# Mutating a minibinder against acylphosphatase

The target is an acylphosphatase from Bacteria candidate phyla, possibly one domain of a larger protein.

Target sequence: MQAEVVVQGVVQGVGYRFFVLNQARLFDIKGYVRNLPDGSVEVVAEGEKGIVKDFVDRLRIGPLSAHVTGIDVKWHEKDSGFTEFRLRY

Starting minibinder, 92 residues: MSEKEIEQYRQFAKDMFEEILENLDEDELRDDLRGIPKMMSNEVLKPLYEKYIKKVIEVLESDKSEEEKRAEIEEIAEEFLDEQEKELKKLQ

Co-folded model of the target and the binder:
């Protein structure tokens, strides 16, 4: 199961990508997180279906410093072969 | 503070320095680092992260070679991990 997530709000410059990395490793999620030019954050997450859903719920909340105003989630039944979770620049 | 929370701080610090050492010349990394203390609510650990992240950014923004930056950041990481461990033991 793969989720392609775009998180909108005050989510850049507030530690959000490190929050995502930390949560992904706690949930054993593979994929990546990166900043988008429009100020949003993109997350690609692969893992067990129930775990990926729980992980996405954590992204919707975010850390104390962030203010999530919207989240767009696209679900796919595919495996891109990610072996780790990484920040992308 | 629970043992689980304590272990999460230990792992977060190790992950943070791993990312720093893998991305010495990345401007976006420095912006991410500046955000880390902002997401912390613990009144003891927040200033510790502020102090050491400032030290890291000063090294990353310097004119030093990549090899010198790496050596200095590894030294900062050792000091930070020791100091965080002292504070985590107090917080239980």
């Amino acid at each position: 199961m793969q989720a392609e997530v775009v998180v909108q709000g005050v989510v850049q410059g507030v530690g959000y990508r490190f929050f995502v990395l930390n949560q992904a490793r706690l949930f054993d999620i593979k994929g990546y997180v990166r900043n988008l030019p429009d100020g949003s954050v993109e997350v690609v997450a692969e893992g067990e279906k129930g775990i990926v859903k729980d992980f996405v719920d954590r992204l919707r909340i975010g850390p104390l410093s962030a203010h999530v105003t919207g989240i767009d989630v696209k679900w796919h039944e595919k495996d891109s072969g990610f072996t780790e979770f990484r920040l992308r620049y | 503070m629970s043992e689980k929370e304590i272990e999460q701080y230990r792992q977060f610090a190790k992950d943070m320095f791993e990312e720093i050492l893998e991305n010495l010349d990345e401007d976006e990394l420095r912006d991410d680092l500046r955000g880390i203390p902002k997401m912390m609510s613990n009144e003891v650990l927040k200033p510790l992260y502020e102090k050491y992240i400032k030290k890291v950014i000063e090294v990353l923004e310097s004119d030093k070679s990549e090899e010198e930056k790496r050596a200095e950041i590894e030294e900062i990481a050792e000091e930070f991990l020791d100091e965080q461990e002292k504070e985590l033991k107090k917080l239980q």

The site centers on the target helix bearing Arg17, Phe18, Leu21, Asn22 and Arg25, flanked by loops and by Arg86, Leu87 and Tyr89. The binder covers it with two helices and their connecting loop.

All structures and binding outcomes here are computed, not measured. Each variant is built from and compared with the reference, the best design so far.

## Met39→Val

Binder Met39, in the second helix, rests against target Gly15 and Pro63. Would you keep Met39→Val or drop it?

Result: Drop it; predicted binding suffers. The variant cannot be placed reliably on the target. Valine may be too short to fill methionine's place.

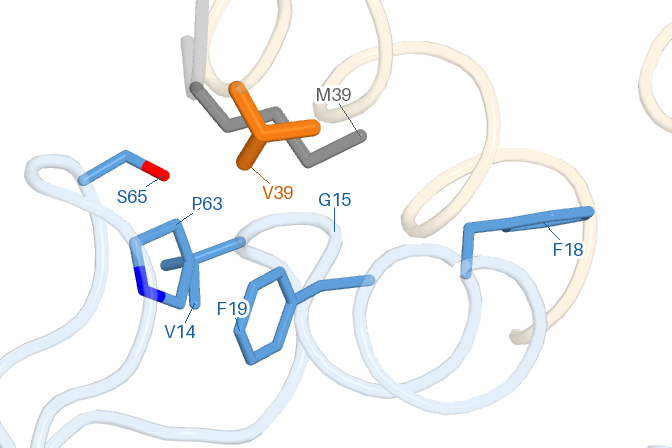
Met39→Val, with the old side chain gray, the new one orange, and target residues including Gly15 and Pro63 blue. Throughout, dashed lines are the polar contacts of just the one model drawn; a bond that most other predictions lack is treated as absent in the text.

## Glu22→Gln + Gly35→Glu

Binder Glu22, in the first helix, forms a salt bridge with target Arg86; Gly35, in the second, grazes the target's Gly13–Gly15 loop. Should I expect this pair of mutations to boost binding?

Result: No, expect a decline. Gln22 touches target Arg86 without the salt bridge, and Glu35 presses on target Gly13 and Val14. Lost charge pairing or crowding of the loop could be responsible.

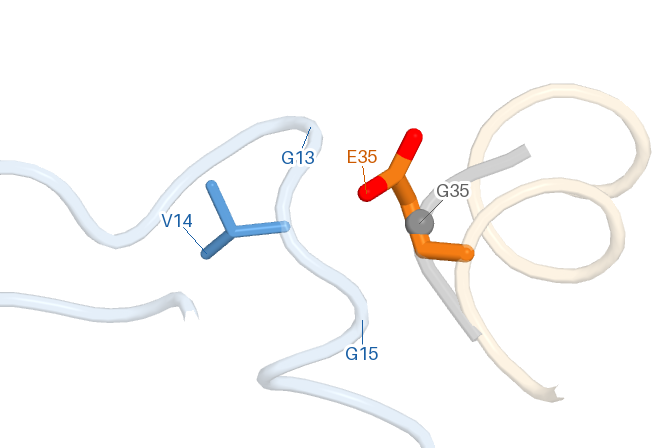
Gly35→Glu with target Gly13, Val14 and Gly15.

## Lys38→His

Binder Lys38, in the second helix, only brushes target Gly13 and Ser65. True or false: Lys38→His would cost some binding.

Result: False; predicted binding is retained, and the reference stands. Histidine just skims target Leu64 and Ser65, so neither side chain seems to contribute much.

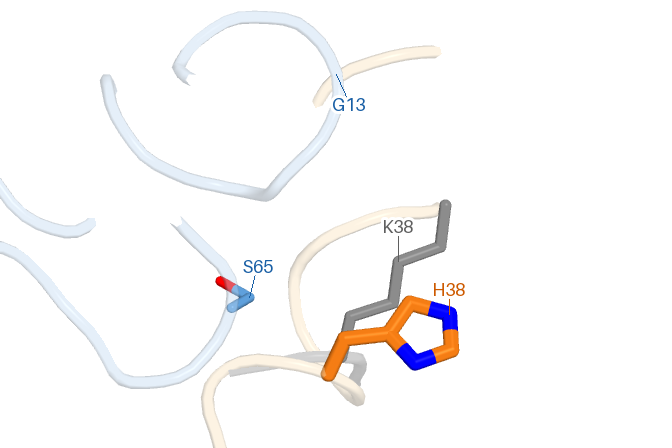
Lys38→His with target Gly13 and Ser65.

## Gln8→Asn + Glu22→Arg

In the binder's first helix, Gln8 lies against target Leu26, and Glu22 pairs with target Arg86. Is it correct to say this variant outperforms the reference?

Result: Correct; it is predicted to bind better and becomes the reference. Asn8 adds a hydrogen bond to target Asn22. Arg22 forms a salt bridge with target Glu84 while lying against the like-charged Arg86. Either new bond may help, but the mutations' effects cannot be separated.

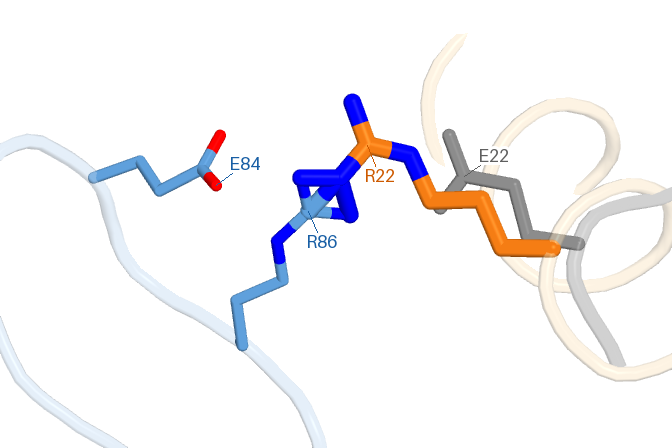
Glu22→Arg with target Glu84 and Arg86.

## Asn23→Ala

Asn23, in the binder's connecting loop, touches target Tyr89. Is the Asn23→Ala variant a stronger binder than the reference?

Result: Yes, stronger in the prediction, and it is carried forward. Alanine still touches target Tyr89, which gains a hydrogen bond from binder Glu19, although binder Arg22 loses its bridge to target Glu84. The smaller side chain may let the tyrosine settle more favorably.

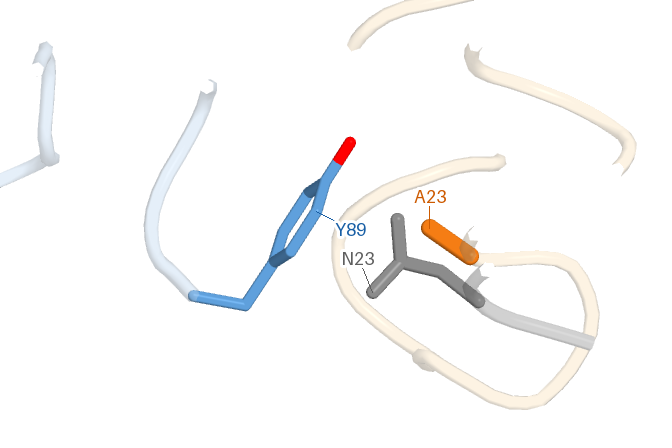
Asn23→Ala with target Tyr89.

## Asp15→Leu

Binder Asp15, in the first helix, makes a salt bridge with target Arg25. Would you keep Asp15→Leu or drop it?

Result: Keep it as the new reference; computed binding improves. Leucine spans target Leu21, Asn22 and Arg25. That arginine loses its salt bridges to binder positions 15 and 18 but gains a hydrogen bond with binder Asn8. Nonpolar coverage here apparently outweighs charge pairing.

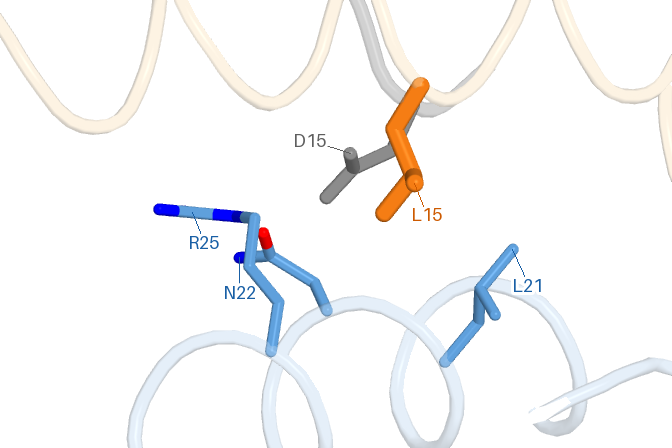
Asp15→Leu with target Leu21, Asn22 and Arg25.

## Met40→Leu

Binder Met40, just past the second helix, has no lasting contact with the target. Should I expect Met40→Leu to boost binding?

Result: No, expect essentially no change. Leucine also stays off the target, which probably explains why. Met40 remains.

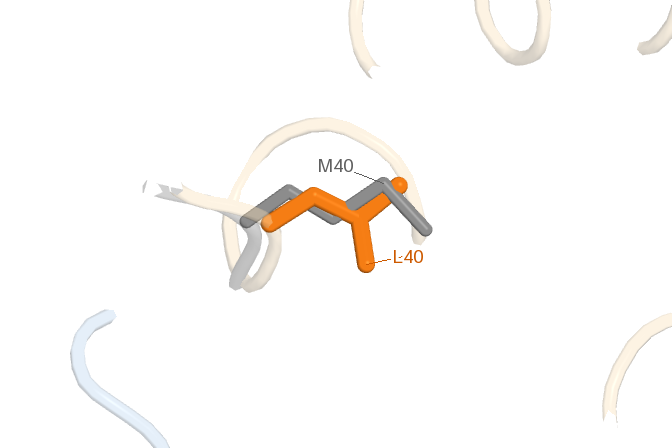
Met40→Leu, with no target residue near enough to show.

## Arg22→Trp

Binder Arg22 now lies along target Arg86 and hydrogen-bonds to the backbone of target Leu87. True or false: Arg22→Trp would cost some binding.

Result: True, predicted binding falls, so Arg22 stays. Tryptophan still meets target Arg86, which gains a salt bridge with binder Glu19, but the backbone bond disappears. Reaching that backbone may take a long, flexible hydrogen-bond donor.

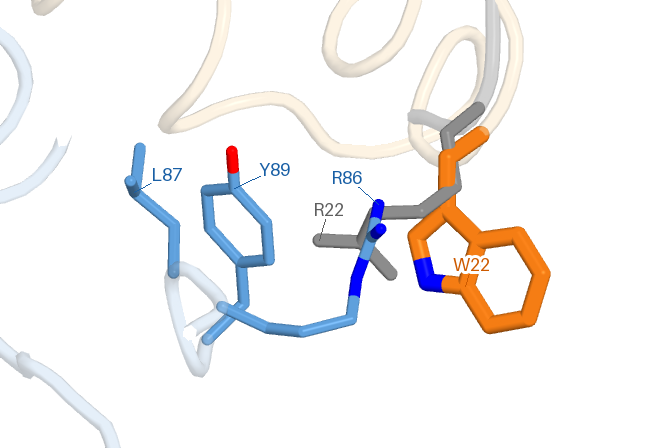
Arg22→Trp with target Arg86, Leu87 and Tyr89.

## Ile36→Val

Binder Ile36, in the second helix, sits against target Phe18. Is it correct to say Ile36→Val outperforms the reference?

Result: Incorrect; modeled performance is on par, and Ile36 stays. Valine still reaches target Phe18, and binder Met39 now touches the ring too, perhaps offsetting the lost bulk.

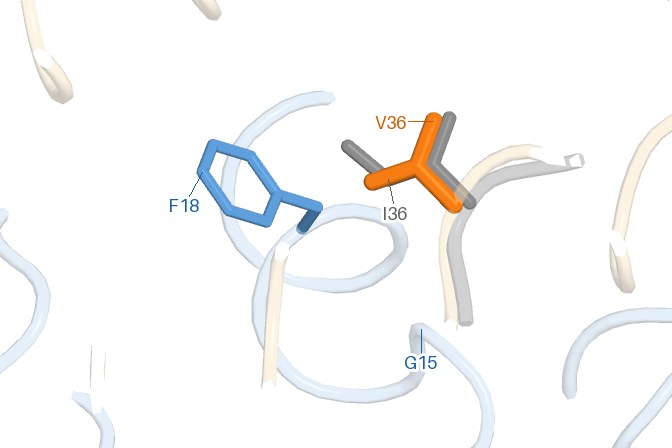
Ile36→Val with target Gly15 and Phe18.

## Leu15→Met

Binder Leu15 covers target Leu21, Asn22 and Arg25. Is the Leu15→Met variant a stronger binder than the reference?

Result: No, it is predicted to be equivalent, so Leu15 remains. Methionine gives up target Arg25 but still covers Leu21 and Asn22, which appears sufficient.

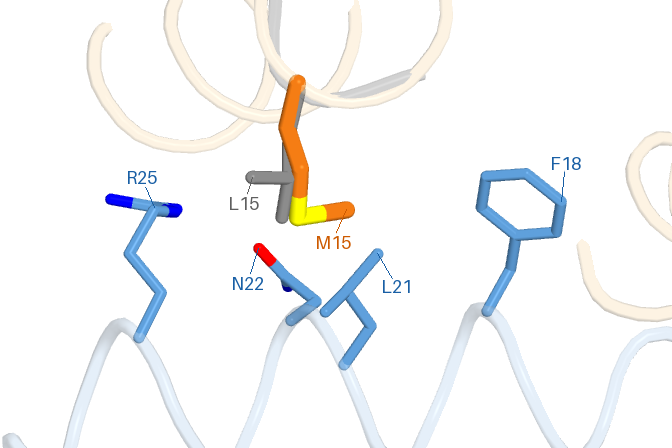
Leu15→Met with target Phe18, Leu21, Asn22 and Arg25.

## Glu26→Tyr

Glu26, in the binder's connecting loop, leans on target Tyr89. Would you keep Glu26→Tyr or drop it?

Result: Either way; predicted binding hardly shifts, and the reference stands. Tyrosine preserves the contact, and binder Glu28 gains a hydrogen bond to target Asn35. An aromatic ring seems to offer no advantage here.

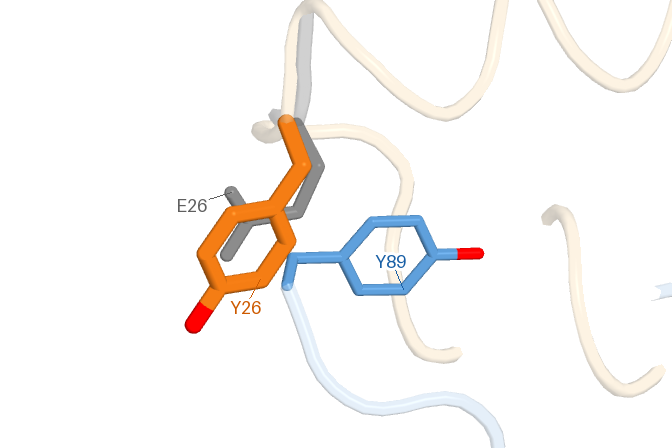
Glu26→Tyr with target Tyr89.

## Arg22→Ile + Glu26→Trp

Binder Arg22 engages target Arg86 and the Leu87 backbone, while binder Glu26 touches target Tyr89. Should I expect these mutations to boost binding?

Result: No, expect a large decline; both are discarded. Ile22 scarcely reaches target Arg86 and makes no backbone bond. Trp26 contacts target Tyr89, which loses its hydrogen bond with binder Glu19. Removing arginine plausibly hurts again, though the bulky tryptophan may share the blame.

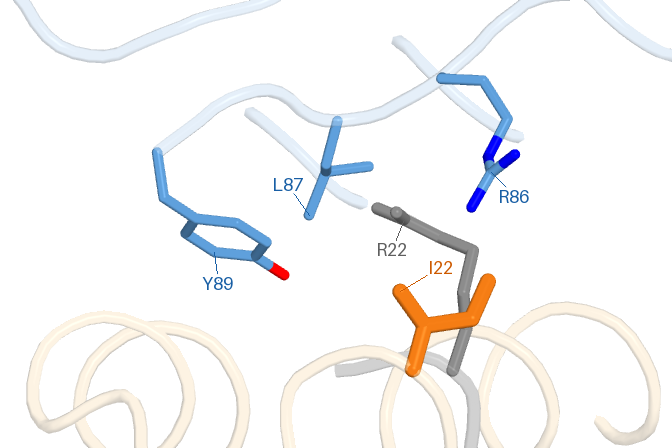
Arg22→Ile with target Arg86, Leu87 and Tyr89.

## Asp32→Leu

Binder Asp32, in the second helix, forms a salt bridge with target Arg17 and touches Phe18 beside it. True or false: Asp32→Leu would cost some binding.

Result: True, and the predicted loss is large, so Asp32 stays. Leucine contacts target Arg17, Phe18, Leu87 and Tyr89, but the salt bridge is gone, as are binder Asn8's hydrogen bonds. Extra packing probably cannot repay covering an arginine while removing its charge partner.

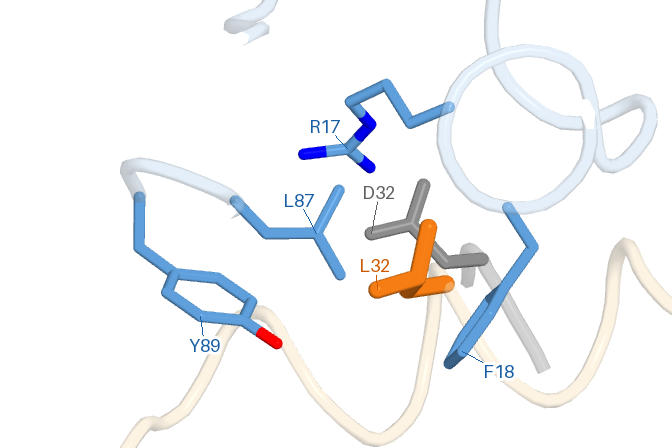
Asp32→Leu with target Arg17, Phe18, Leu87 and Tyr89.

## Phe12→Tyr + Glu19→Phe

In the binder's first helix, Phe12 meets target Phe18 and Asn22; Glu19 touches target Phe18 and Leu87 and hydrogen-bonds to Tyr89. Is it correct to say this variant outperforms the reference?

Result: Incorrect; computed performance is on par, and neither mutation is kept. Tyr12 holds the same contacts. Binder Phe19 lies against target Phe18, Leu21 and Leu87, possibly trading the hydrogen bond for nonpolar contact of similar worth.

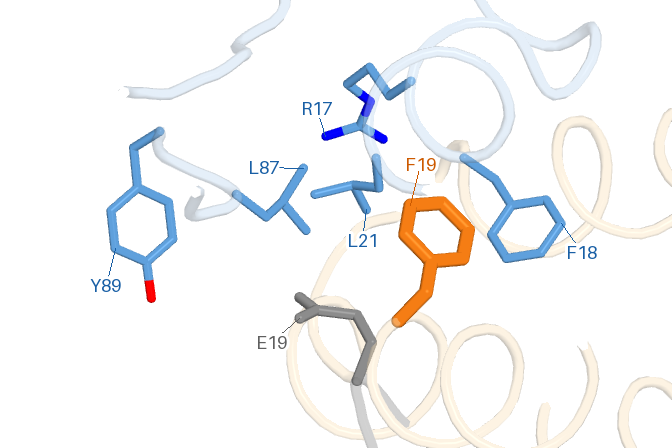
Glu19→Phe with target Phe18, Leu21, Leu87 and Tyr89.

## Leu15→Phe + Asp31→Val

Binder Leu15 nestles among target Leu21, Asn22 and Arg25; binder Asp31, in the second helix, has no consistent target contact. Is this variant a stronger binder than the reference?

Result: No, it is predicted to be far weaker and is dropped. No dependable bound arrangement emerges, so contacts cannot explain the loss. The rigid ring may fit poorly, or valine may unsettle the helix.

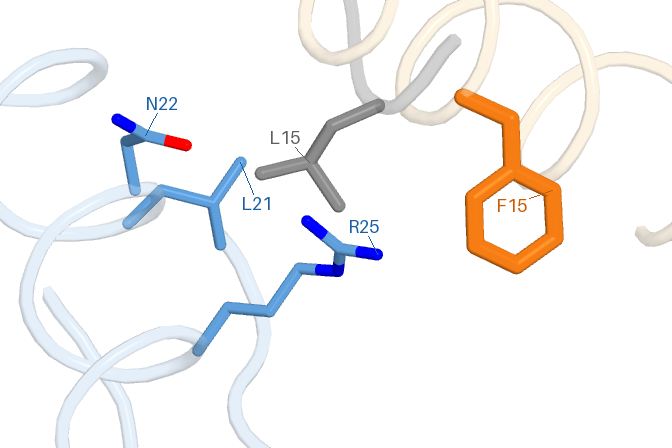
Leu15→Phe with target Leu21, Asn22 and Arg25.

## Glu26→Met

Binder Glu26 rests on target Tyr89. Would you keep Glu26→Met or drop it?

Result: Either way; modeled binding holds level, and Glu26 remains. Methionine makes the same contact, again suggesting that this position needs no charge.

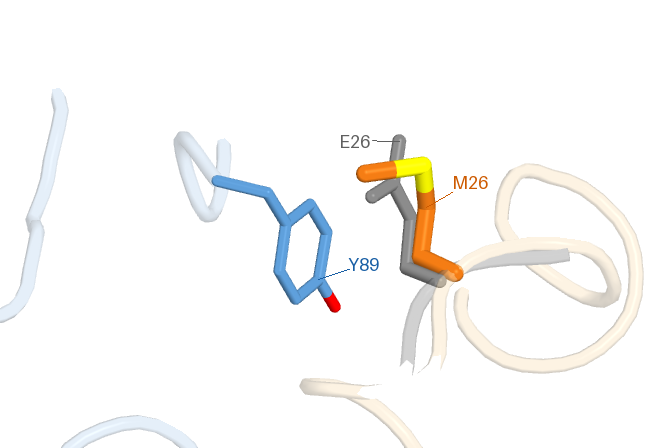
Glu26→Met with target Tyr89.

## Glu28→Ala

Binder Glu28, early in the second helix, forms a salt bridge with target Arg17 and touches target Tyr89. Should I expect Glu28→Ala to boost binding?

Result: No, expect a steep decline; Glu28 stays. Alanine loses both interactions and only grazes the arginine. Together with Asp32→Leu, this suggests that target Arg17 needs both acidic partners.

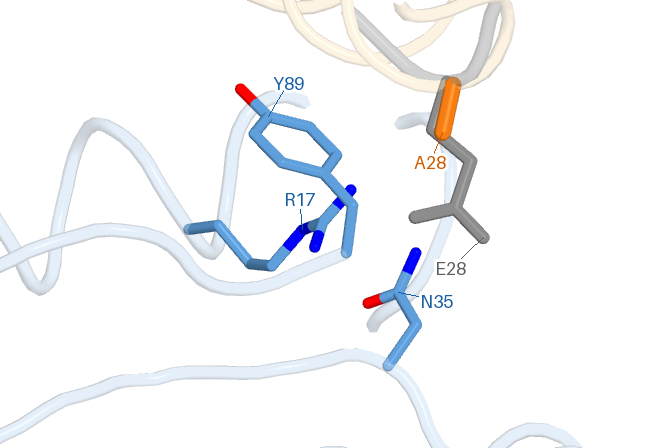
Glu28→Ala with target Arg17, Asn35 and Tyr89.

## Asp32→Glu

Binder Asp32 pairs with target Arg17 and lies against target Phe18. True or false: Asp32→Glu would cost some binding.

Result: False; predicted binding is retained, and the reference stands. Glutamate keeps the salt bridge, reaches target Gly15 and adds hydrogen bonds to the target backbone at Tyr16 and Arg17. Charge seems to matter more than length here.

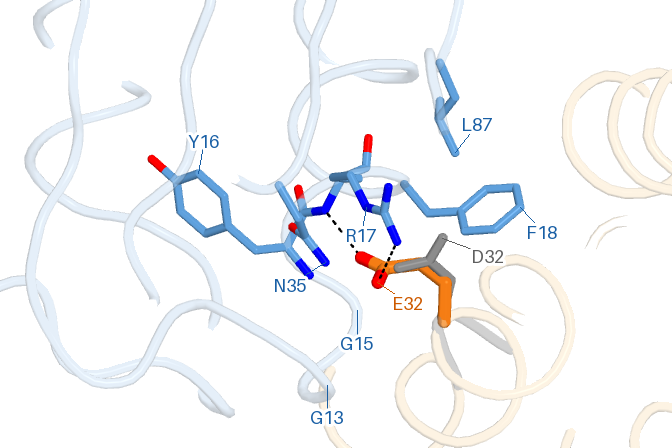
Asp32→Glu with target Gly15, Tyr16, Arg17 and Phe18.

## What this target wants from a binder

The best design carries Gln8→Asn + Asp15→Leu + Glu22→Arg + Asn23→Ala. It is predicted to bind far better than the start, with a confidently modeled interface.

Final sequence: MSEKEIENYRQFAKLMFEEILRALDEDELRDDLRGIPKMMSNEVLKPLYEKYIKKVIEVLESDKSEEEKRAEIEEIAEEFLDEQEKELKKLQ

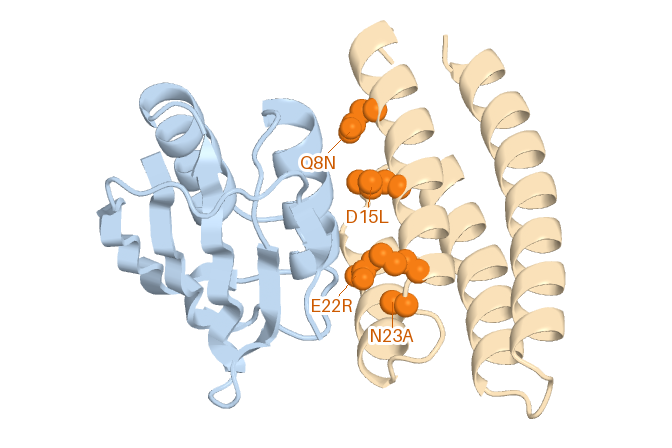
The final complex, with the target pale blue, the binder pale orange and the mutated side chains as orange spheres.

The predictions favor acidic residues at binder positions 28 and 32, facing target Arg17. Beside them, binder Phe12, Met16, Leu29, Leu33 and Ile36 surround target Phe18 with nonpolar side chains, and the long Met39 reaches target Gly15, Phe19 and Pro63.

Along the binder's first helix and loop, they favor leucine or methionine at 15 over target Leu21 and Asn22, arginine at 22 for the target's Leu87 backbone, and a small alanine at 23 beside target Tyr89. Binder Asn8 hydrogen-bonds to target Asn22 and Arg25, though its benefit is never isolated. Binder positions 26, 36, 38 and 40 tolerate the single mutations tried.

The predictions argue against removing either acid that faces target Arg17, shortening binder Met39 to valine, or putting a hydrophobic side chain at binder position 22. Trading a salt bridge for leucine improves predicted binding at binder position 15 and sharply weakens it at 32, so each charge pair needs judging in its own surroundings.